Client: An isoleucine at the end of a target helix has several binder side chains gathered around it. The target is a 2′,3′-cyclic phosphodiesterase from Sulfurifustis variabilis.

Target sequence: MVSSRLQAPVVENRYSLWLMPPAPVRGRFADLIAHLSERLGTPRFEPHLTLSGGVFASPADPLARVADLAARHPPVPVRLTHAEYTDAYFRCLYVRAALTPTLHALQCAAAEALGQQPDRDFMPHLSLVYGRLGPERKEHILDAIGRRFDLDFLADRLALYAPEGEPAAWRPVAEFVLSGSP

Starting minibinder: MRREEVRRRFRRETRELHRRRRGEPTDFLLAIAGIHLESVLDDDDPDEEEFRRAVRRARRAVERARAA

Structure prediction before any mutation:
């Protein structure tokens, strides 16, 4: 017996909205991440700063919502400061970015556009390694690559990802240029 | 040269270079060379040729970063 039509399931999409470094900085961080991944046996991923992550209860028009957000915001200055690490898998080893009013405003607007509450503990950062490594190993890596990342750039793109499966398999759904007026 | 001495020398030679990081290609190459050197130095029984290659790579990266 074949049903003539199945009820469409409630569409649940898991999206993460990222702020992307521009070329050539994006490529340079991608190279560093790739070499760390190769030496550590950890997954590769694209360099980014997460603005909003999580499960969207209603996936209706997430691309349109992010496109509208990108059209309203100009490129955003990002000030990287220093490297840190924790025991959390997705905050294993990363570079902090200063939480400026402009970056904070974008994070809040991103959460609103996606129907989420802004993360009150928002700590902008650019991850270098995902995984679980002992603190001695992480200290040795920092001694090798340096702890200061006093690097400024103008981030000009948002990327919407559906981060399912292993980080190395994550693929972008879409990228959007920050084209708003200053 | 003993592994600990190589590690200490590399860290000493690169300390100022890491403080002056400006996002130049040589800064990233220096970081990558450091990752390779530390990986080899942490190996309990590394291949001698691999050790020598890692040291040469690190030395060249320091020289390039200083020239930039």
């Amino acid at each position: 017996m074949v049903s003539s039509r199945l009820q469409a399931p409630v569409v649940e999409n898991r999206y993460s909205l990222w702020l992307m470094p521009p070329a050539p900085v994006r490529g340079r961080f991608a190279d560093l991440i790739a070499h760390l991944s190769e030496r550590l046996g950890t997954p590769r991923f694209e360099p980014h700063l997460t603005l909003s992550g999580g499960v969207f209860a209603s996936p209706a028009d997430p691309l349109a919502r992010v496109a509208d957000l990108a059209a309203r915001h100009p490129p955003v200055p990002v000030r990287l400061t220093h490297a840190e690490y924790t025991d959390a898998y997705f905050r294993c080893l990363y570079v902090r970015a200063a939480l400026t009013p402009t970056l904070h405003a974008l994070q809040c607007a991103a959460a609103e556009a996606l129907g989420q509450q802004p993360d009150r503990d928002f700590m902008p950062h650019l991850s270098l390694v995902y995984g679980r490594l002992g603190p001695e190993r992480k200290e040795h890596i920092l001694d090798a690559i340096g702890r200061r990342f006093d690097l400024d750039f103008l981030a000009d793109r948002l990327a919407l990802y559906a981060p399912e499966g292993e980080p190395a398999a994550w693929r972008p759904v879409a990228e959007f240029v920050l084209s708003g007026s200053p | 040269m003993r592994r600990e001495e190589v590690r200490r020398r590399f860290r000493r030679e690169t300390r100022e270079l890491h403080r002056r990081r400006r996002g130049e290609p040589t800064d990233f190459l220096l970081a990558i060379a450091g990752i390779h050197l530390e990986s080899v130095l942490d190996d309990d029984d590394p291949d001698e040729e691999e050790f020598r290659r890692a040291v040469r790579r690190a030395r060249r990266a320091v020289e390039r970063a200083r020239a930039a």

What does the site look like?

Consultant: That residue is the target's I145. The site spans two helical stretches of the target, roughly V25 to R39 and E136 to I145, plus the following loop and strand residue L151. The binder meets it with its first two helices and their connecting loop. Every structure and binding effect here is a model's prediction, with no assay behind it.

Client: Each step mutates the parent, the best design so far. First, do G23P and F28Y improve affinity?

Consultant: No, predicted affinity drops. The backbone of binder G23 hydrogen-bonds to target R28, while binder F28 lies against target R28, F29 and L151. Proline restricts the loop, and tyrosine brings a hydroxyl to a largely greasy patch. Either could be responsible. The variant has no reliable placement on the target, so its new contacts are unknown.

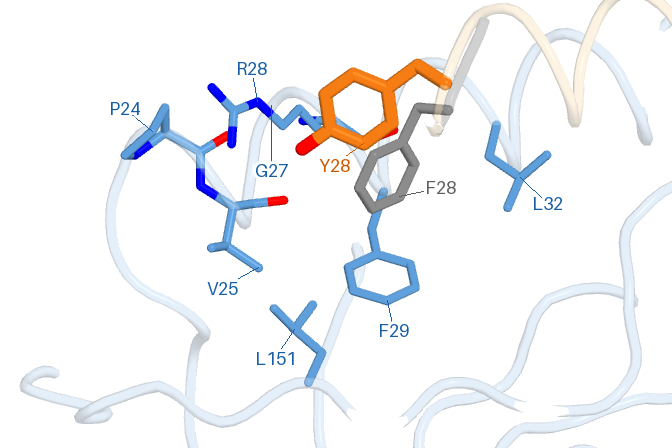
F28Y overlaid on the parent's pose near target R28, F29 and L151, with the old side chain gray, the new one orange and target residues blue. The close-ups each come from a single predicted structure, whose polar contacts are dashed; the description keeps to bonds found in a majority of the models.

Client: If F28M were the only difference from the parent, would binding stay the same?

Consultant: No, it is predicted to decrease, again without a dependable pose. Methionine stays hydrophobic but trades a flat, rigid ring for a flexible chain. I infer that this patch cares about shape as well as greasiness.

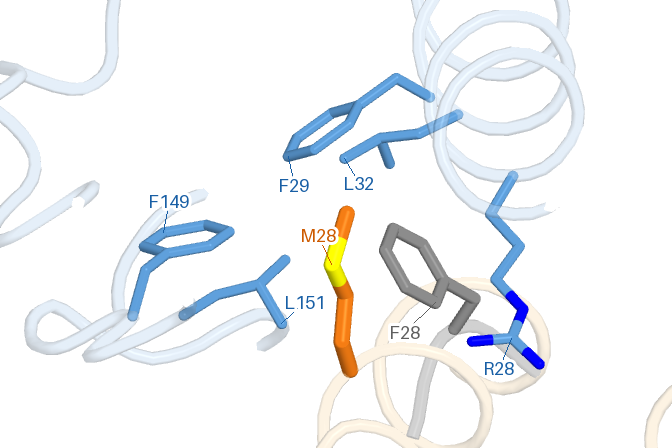
F28M beside target R28, F29 and L151.

Client: Does I32H make a better or a worse binder?

Consultant: A far worse one, by prediction. Binder I32 rests against target D31, L32 and H35. Despite those polar neighbors, a polar ring probably replaces its nonpolar packing poorly, though the model cannot say where the histidine settles.

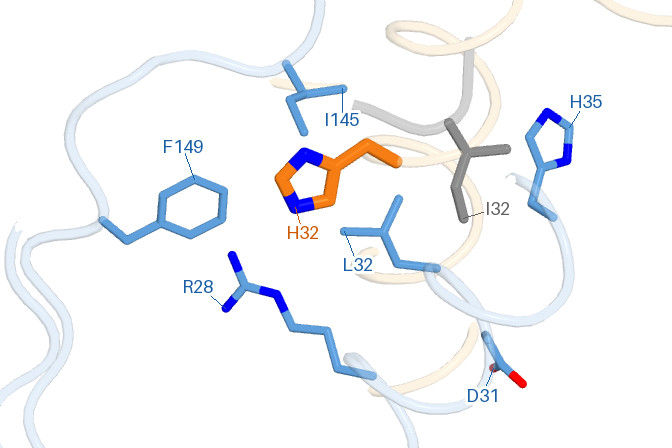
I32H beside target D31, L32 and H35.

Client: Does affinity improve with R7G and E24H?

Consultant: No, computed affinity falls sharply, and the pose becomes uncertain. Binder R7 has no consistent target contact, and binder E24 only grazes target R28, so contacts explain little. Glycine may loosen the first helix, or losing a negative charge near that arginine may matter.

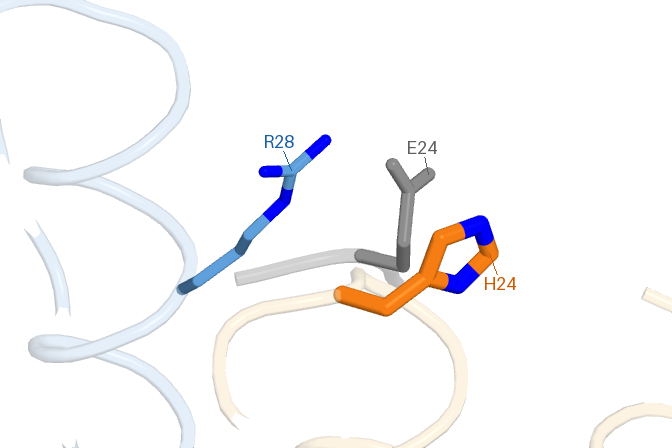
E24H beside target R28.

Client: With only L30Y and A31W changed, would binding hold steady?

Consultant: No, a large decrease is expected. Binder L30 just brushes target A144, while binder A31 sits against target I145. Tryptophan may need far more room than that methyl group occupies, but with two mutations and no trustworthy pose, I cannot assign the blame.

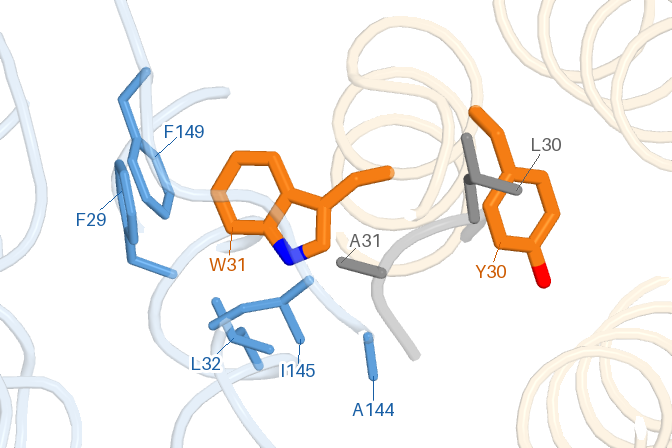
L30Y and A31W near target A144 and I145.

Client: Is the binder better or worse with I32N?

Consultant: Far worse in the model, with no clear docking position. Asparagine is near isoleucine in size, but offers an amide to target D31, L32 and H35. Together with the histidine result, this suggests the position needs a hydrophobic side chain.

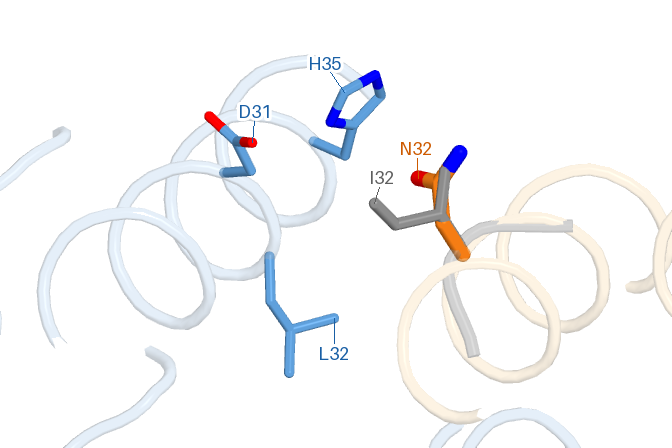
I32N overlaid on the parent's pose beside target D31, L32 and H35.

Client: Do H18Y and A31P raise affinity?

Consultant: No, predicted affinity drops steeply. Binder H18 hydrogen-bonds to the backbone of target A144 and touches I145 and G146. Tyrosine is unlikely to reproduce that geometry, and proline may distort the second helix where it meets target I145. The variant's pose is too uncertain to distinguish these possibilities.

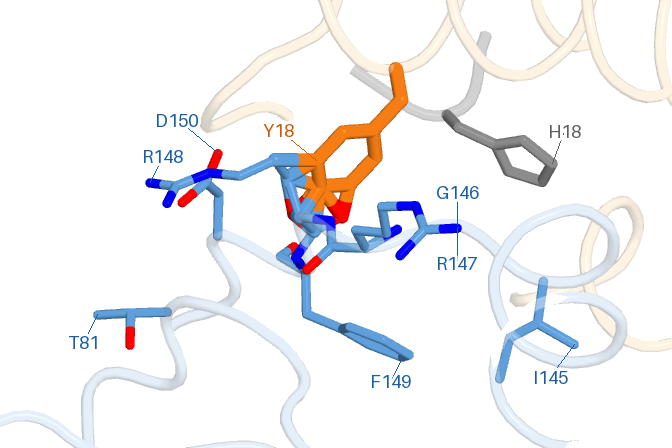
H18Y near target I145 and G146.

Client: If R21Q and F28I were the only differences, would binding be unchanged?

Consultant: No, modelled binding decreases, and no convincing pose emerges. Binder R21 hydrogen-bonds to the backbone of target I145 and R148 and leans on F149. Glutamine is shorter and may not reach them, while isoleucine removes the ring from target R28, F29 and L151.

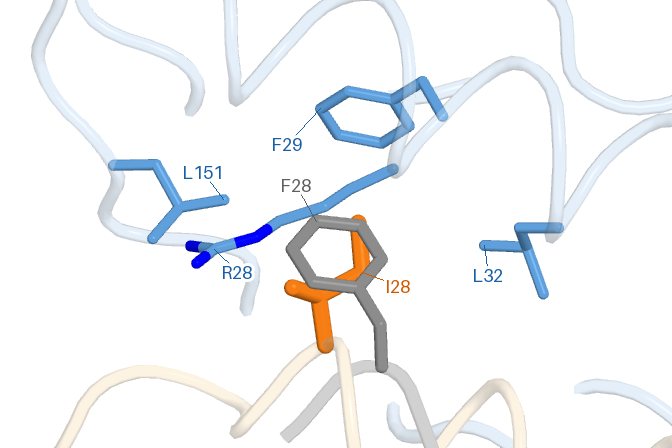
F28I beside target R28, F29 and L151.

Client: Do R11L and G34I give a better or a worse binder?

Consultant: A much worse one is predicted. Binder R11 forms a salt bridge with target D143, which leucine cannot do. Binder G34 scarcely meets target A144, and isoleucine might crowd that gap. Both explanations are tentative, since the complex is no longer well defined.

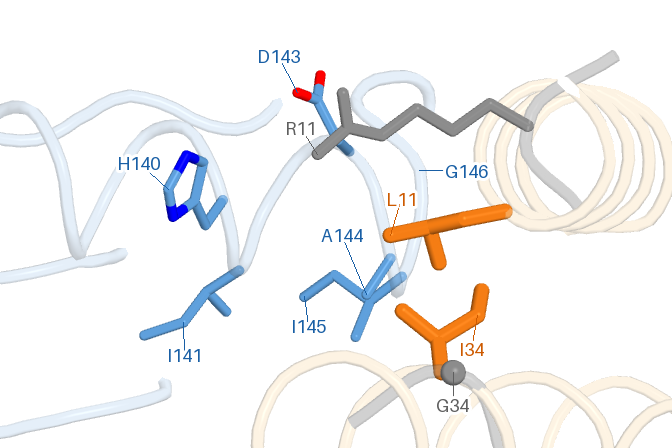
R11L and G34I overlaid on the parent's pose near target D143 and A144.

Client: Does A31P alone improve affinity?

Consultant: No, computed affinity falls a long way, with the placement unresolved. Proline lacks the backbone NH that a helix uses for hydrogen bonding, so it probably disturbs the stretch facing target I145. It is damaging enough by itself that the earlier pairing says little about H18Y.

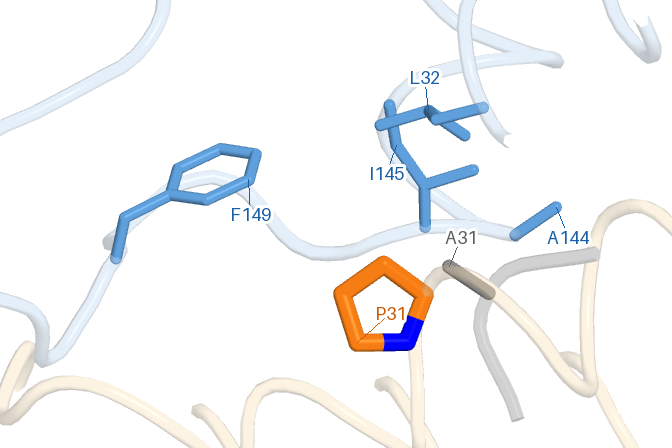
A31P near target I145.

Client: If R22L were the sole change, would binding remain the same?

Consultant: No, it is expected to decrease greatly, and the pose is in doubt. Binder R22 is a loop residue that only skims target L151. Leucine might seem a natural partner there, and the contacts do not explain the loss.

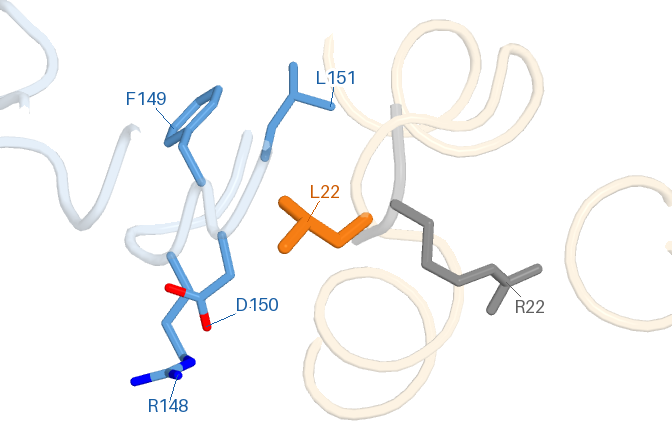
R22L overlaid on the parent's pose near target F149 and L151.

Client: Better or worse with I35D?

Consultant: Far worse, by prediction, with no settled pose. Binder I35 nestles among target L36, R39 and I145. Aspartate could in principle pair with the arginine, but placing a charge against leucine and isoleucine probably costs more than that would return.

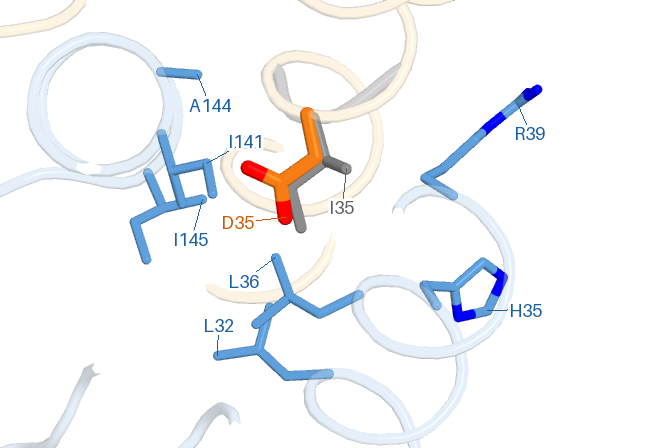
I35D overlaid on the parent's pose among target L36, R39 and I145.

Client: Does I35P improve affinity?

Consultant: No, predicted affinity again drops heavily, and the variant cannot be placed reliably. Proline is uncharged, but reaches less far toward target L36 and I145 and may kink the helix. Both substitutions suggest a need for a substantial hydrophobic side chain on an intact helix.

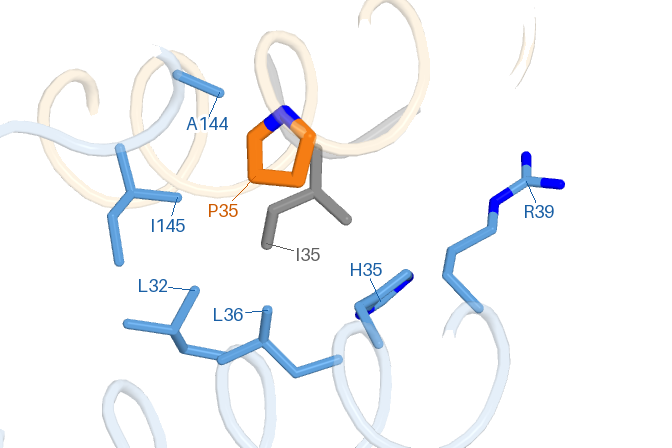
I35P overlaid on the parent's pose near target L36, R39 and I145.

Client: With F28I as the only difference, would binding stay level?

Consultant: No, the model gives a large decrease and an unreliable pose. A branched side chain presumably cannot cover target R28, F29 and L151 as the ring does. The loss exceeds that seen alongside R21Q, for reasons the contacts do not reveal.

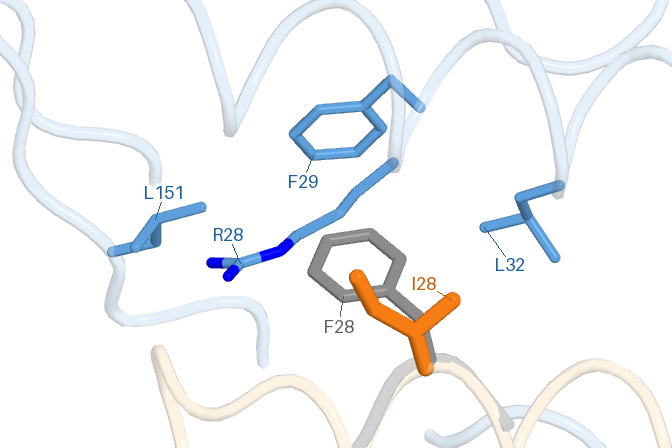
F28I overlaid on the parent's pose beside target R28, F29 and L151.

Client: Does E63D make the binder better or worse?

Consultant: Better, by prediction, so this variant becomes the parent. The position is in the binder's third helix, where neither glutamate nor the shorter aspartate keeps contact with the target. Elsewhere, binder H36 stops packing against target R39. Neither observation accounts for the gain.

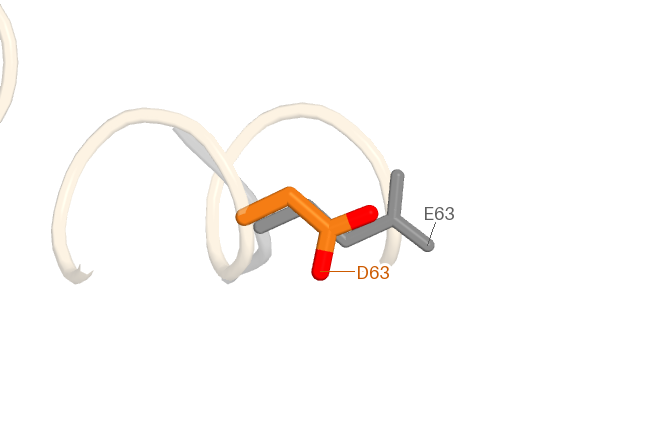
E63D, with no target residue close enough to be drawn.

Client: On that parent, does F28V improve affinity?

Consultant: No, predicted affinity plunges, and the pose is uncertain. Here binder F28 touches target L32 as well as R28, F29 and L151. Valine is probably too short to span them, consistent with a preference for phenylalanine's shape.

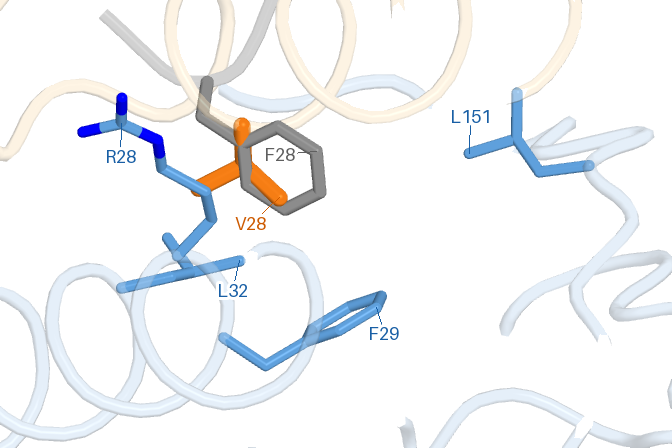
F28V beside target R28, F29, L32 and L151.

Client: If A31I were the only difference from the parent, would binding remain the same?

Consultant: No, a steep decrease is computed, with no firm placement. Adding hydrophobic bulk against target I145 sounds attractive, but alanine may already fill the space. The tryptophan and proline variants also fit the idea that this position needs something small and helix-friendly.

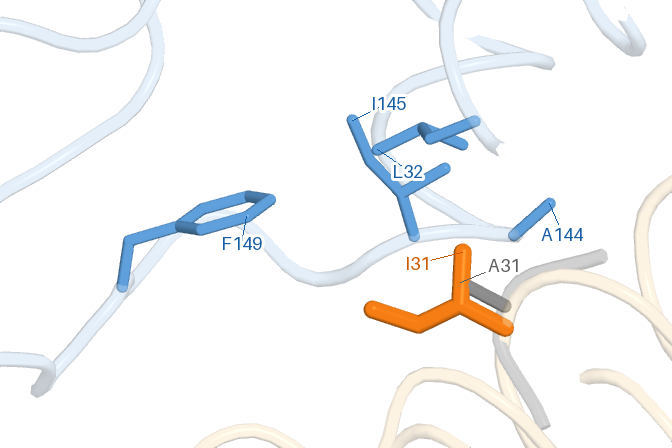
A31I near target L32 and I145.

Client: Do E16R and E38L make a better or a worse binder?

Consultant: A far better one, by prediction, and both mutations are kept. Binder position 16 has no lasting target contact before or after. Binder E38 touches only target A144, whereas leucine there also lies against R39, H140 and I141. Swapping a carboxylate for a nonpolar side chain plausibly fills this part of the site better, although E16R may contribute.

Elsewhere, binder R7 gains a salt bridge to target E136, and binder F10 settles against target H140 and A144. Some packing is lost: binder R11 against target D143, binder R21 against target F149, and binder I32 against target D31.

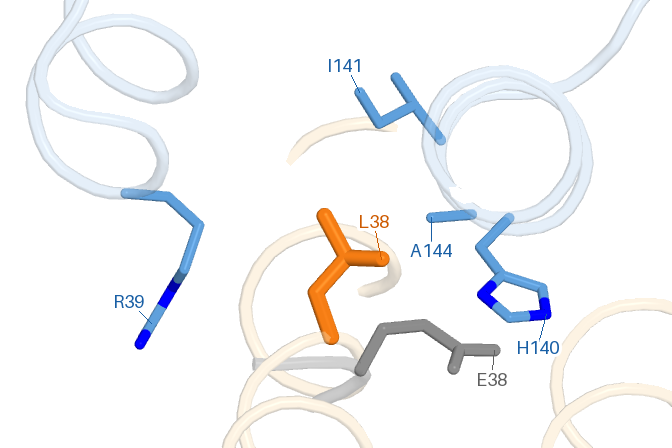
E38L among target R39, H140, I141 and A144.

Client: Which design comes out best overall?

Consultant: The one carrying E16R, E38L and E63D. It is predicted to bind far better than the start, with a confidently modelled interface.

Final sequence: MRREEVRRRFRRETRRLHRRRRGEPTDFLLAIAGIHLLSVLDDDDPDEEEFRRAVRRARRAVDRARAA

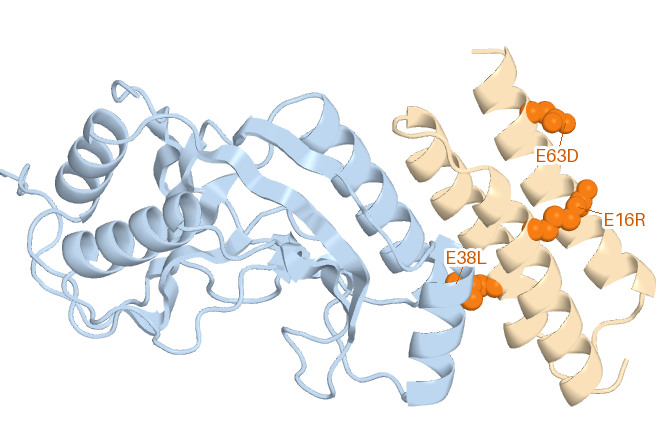
The whole final complex, with the target pale blue, the binder pale orange and side chains that differ from the start as orange spheres.

Client: So what does this target want from a binder?

Consultant: The predictions favor a hydrophobic face along the binder's second helix. That means phenylalanine at 28 against target R28, F29 and L151, a small alanine at 31 against I145, and isoleucines at 32 and 35 against H35 and the neighboring L36, R39 and I145. Leucine at 38 extends the face toward target H140 and I141, though its support comes from a paired mutation.

Around that face, the final model has binder F10, T14 and L41 covering the target's H140 to A144 stretch, and binder H18 hydrogen-bonding to the backbone of target A144 and G146. Salt bridges link binder R7, R11, E24 and D42 to target E136, D143, R28 and R137, respectively. These contacts are not tested individually.

The predictions disfavor replacing the ring at binder position 28, adding bulk at 31, putting polar or charged groups at 32 or 35, and placing proline within that helix. They also disfavor leucine in place of binder R22, so a faint contact does not mean a position is free to change.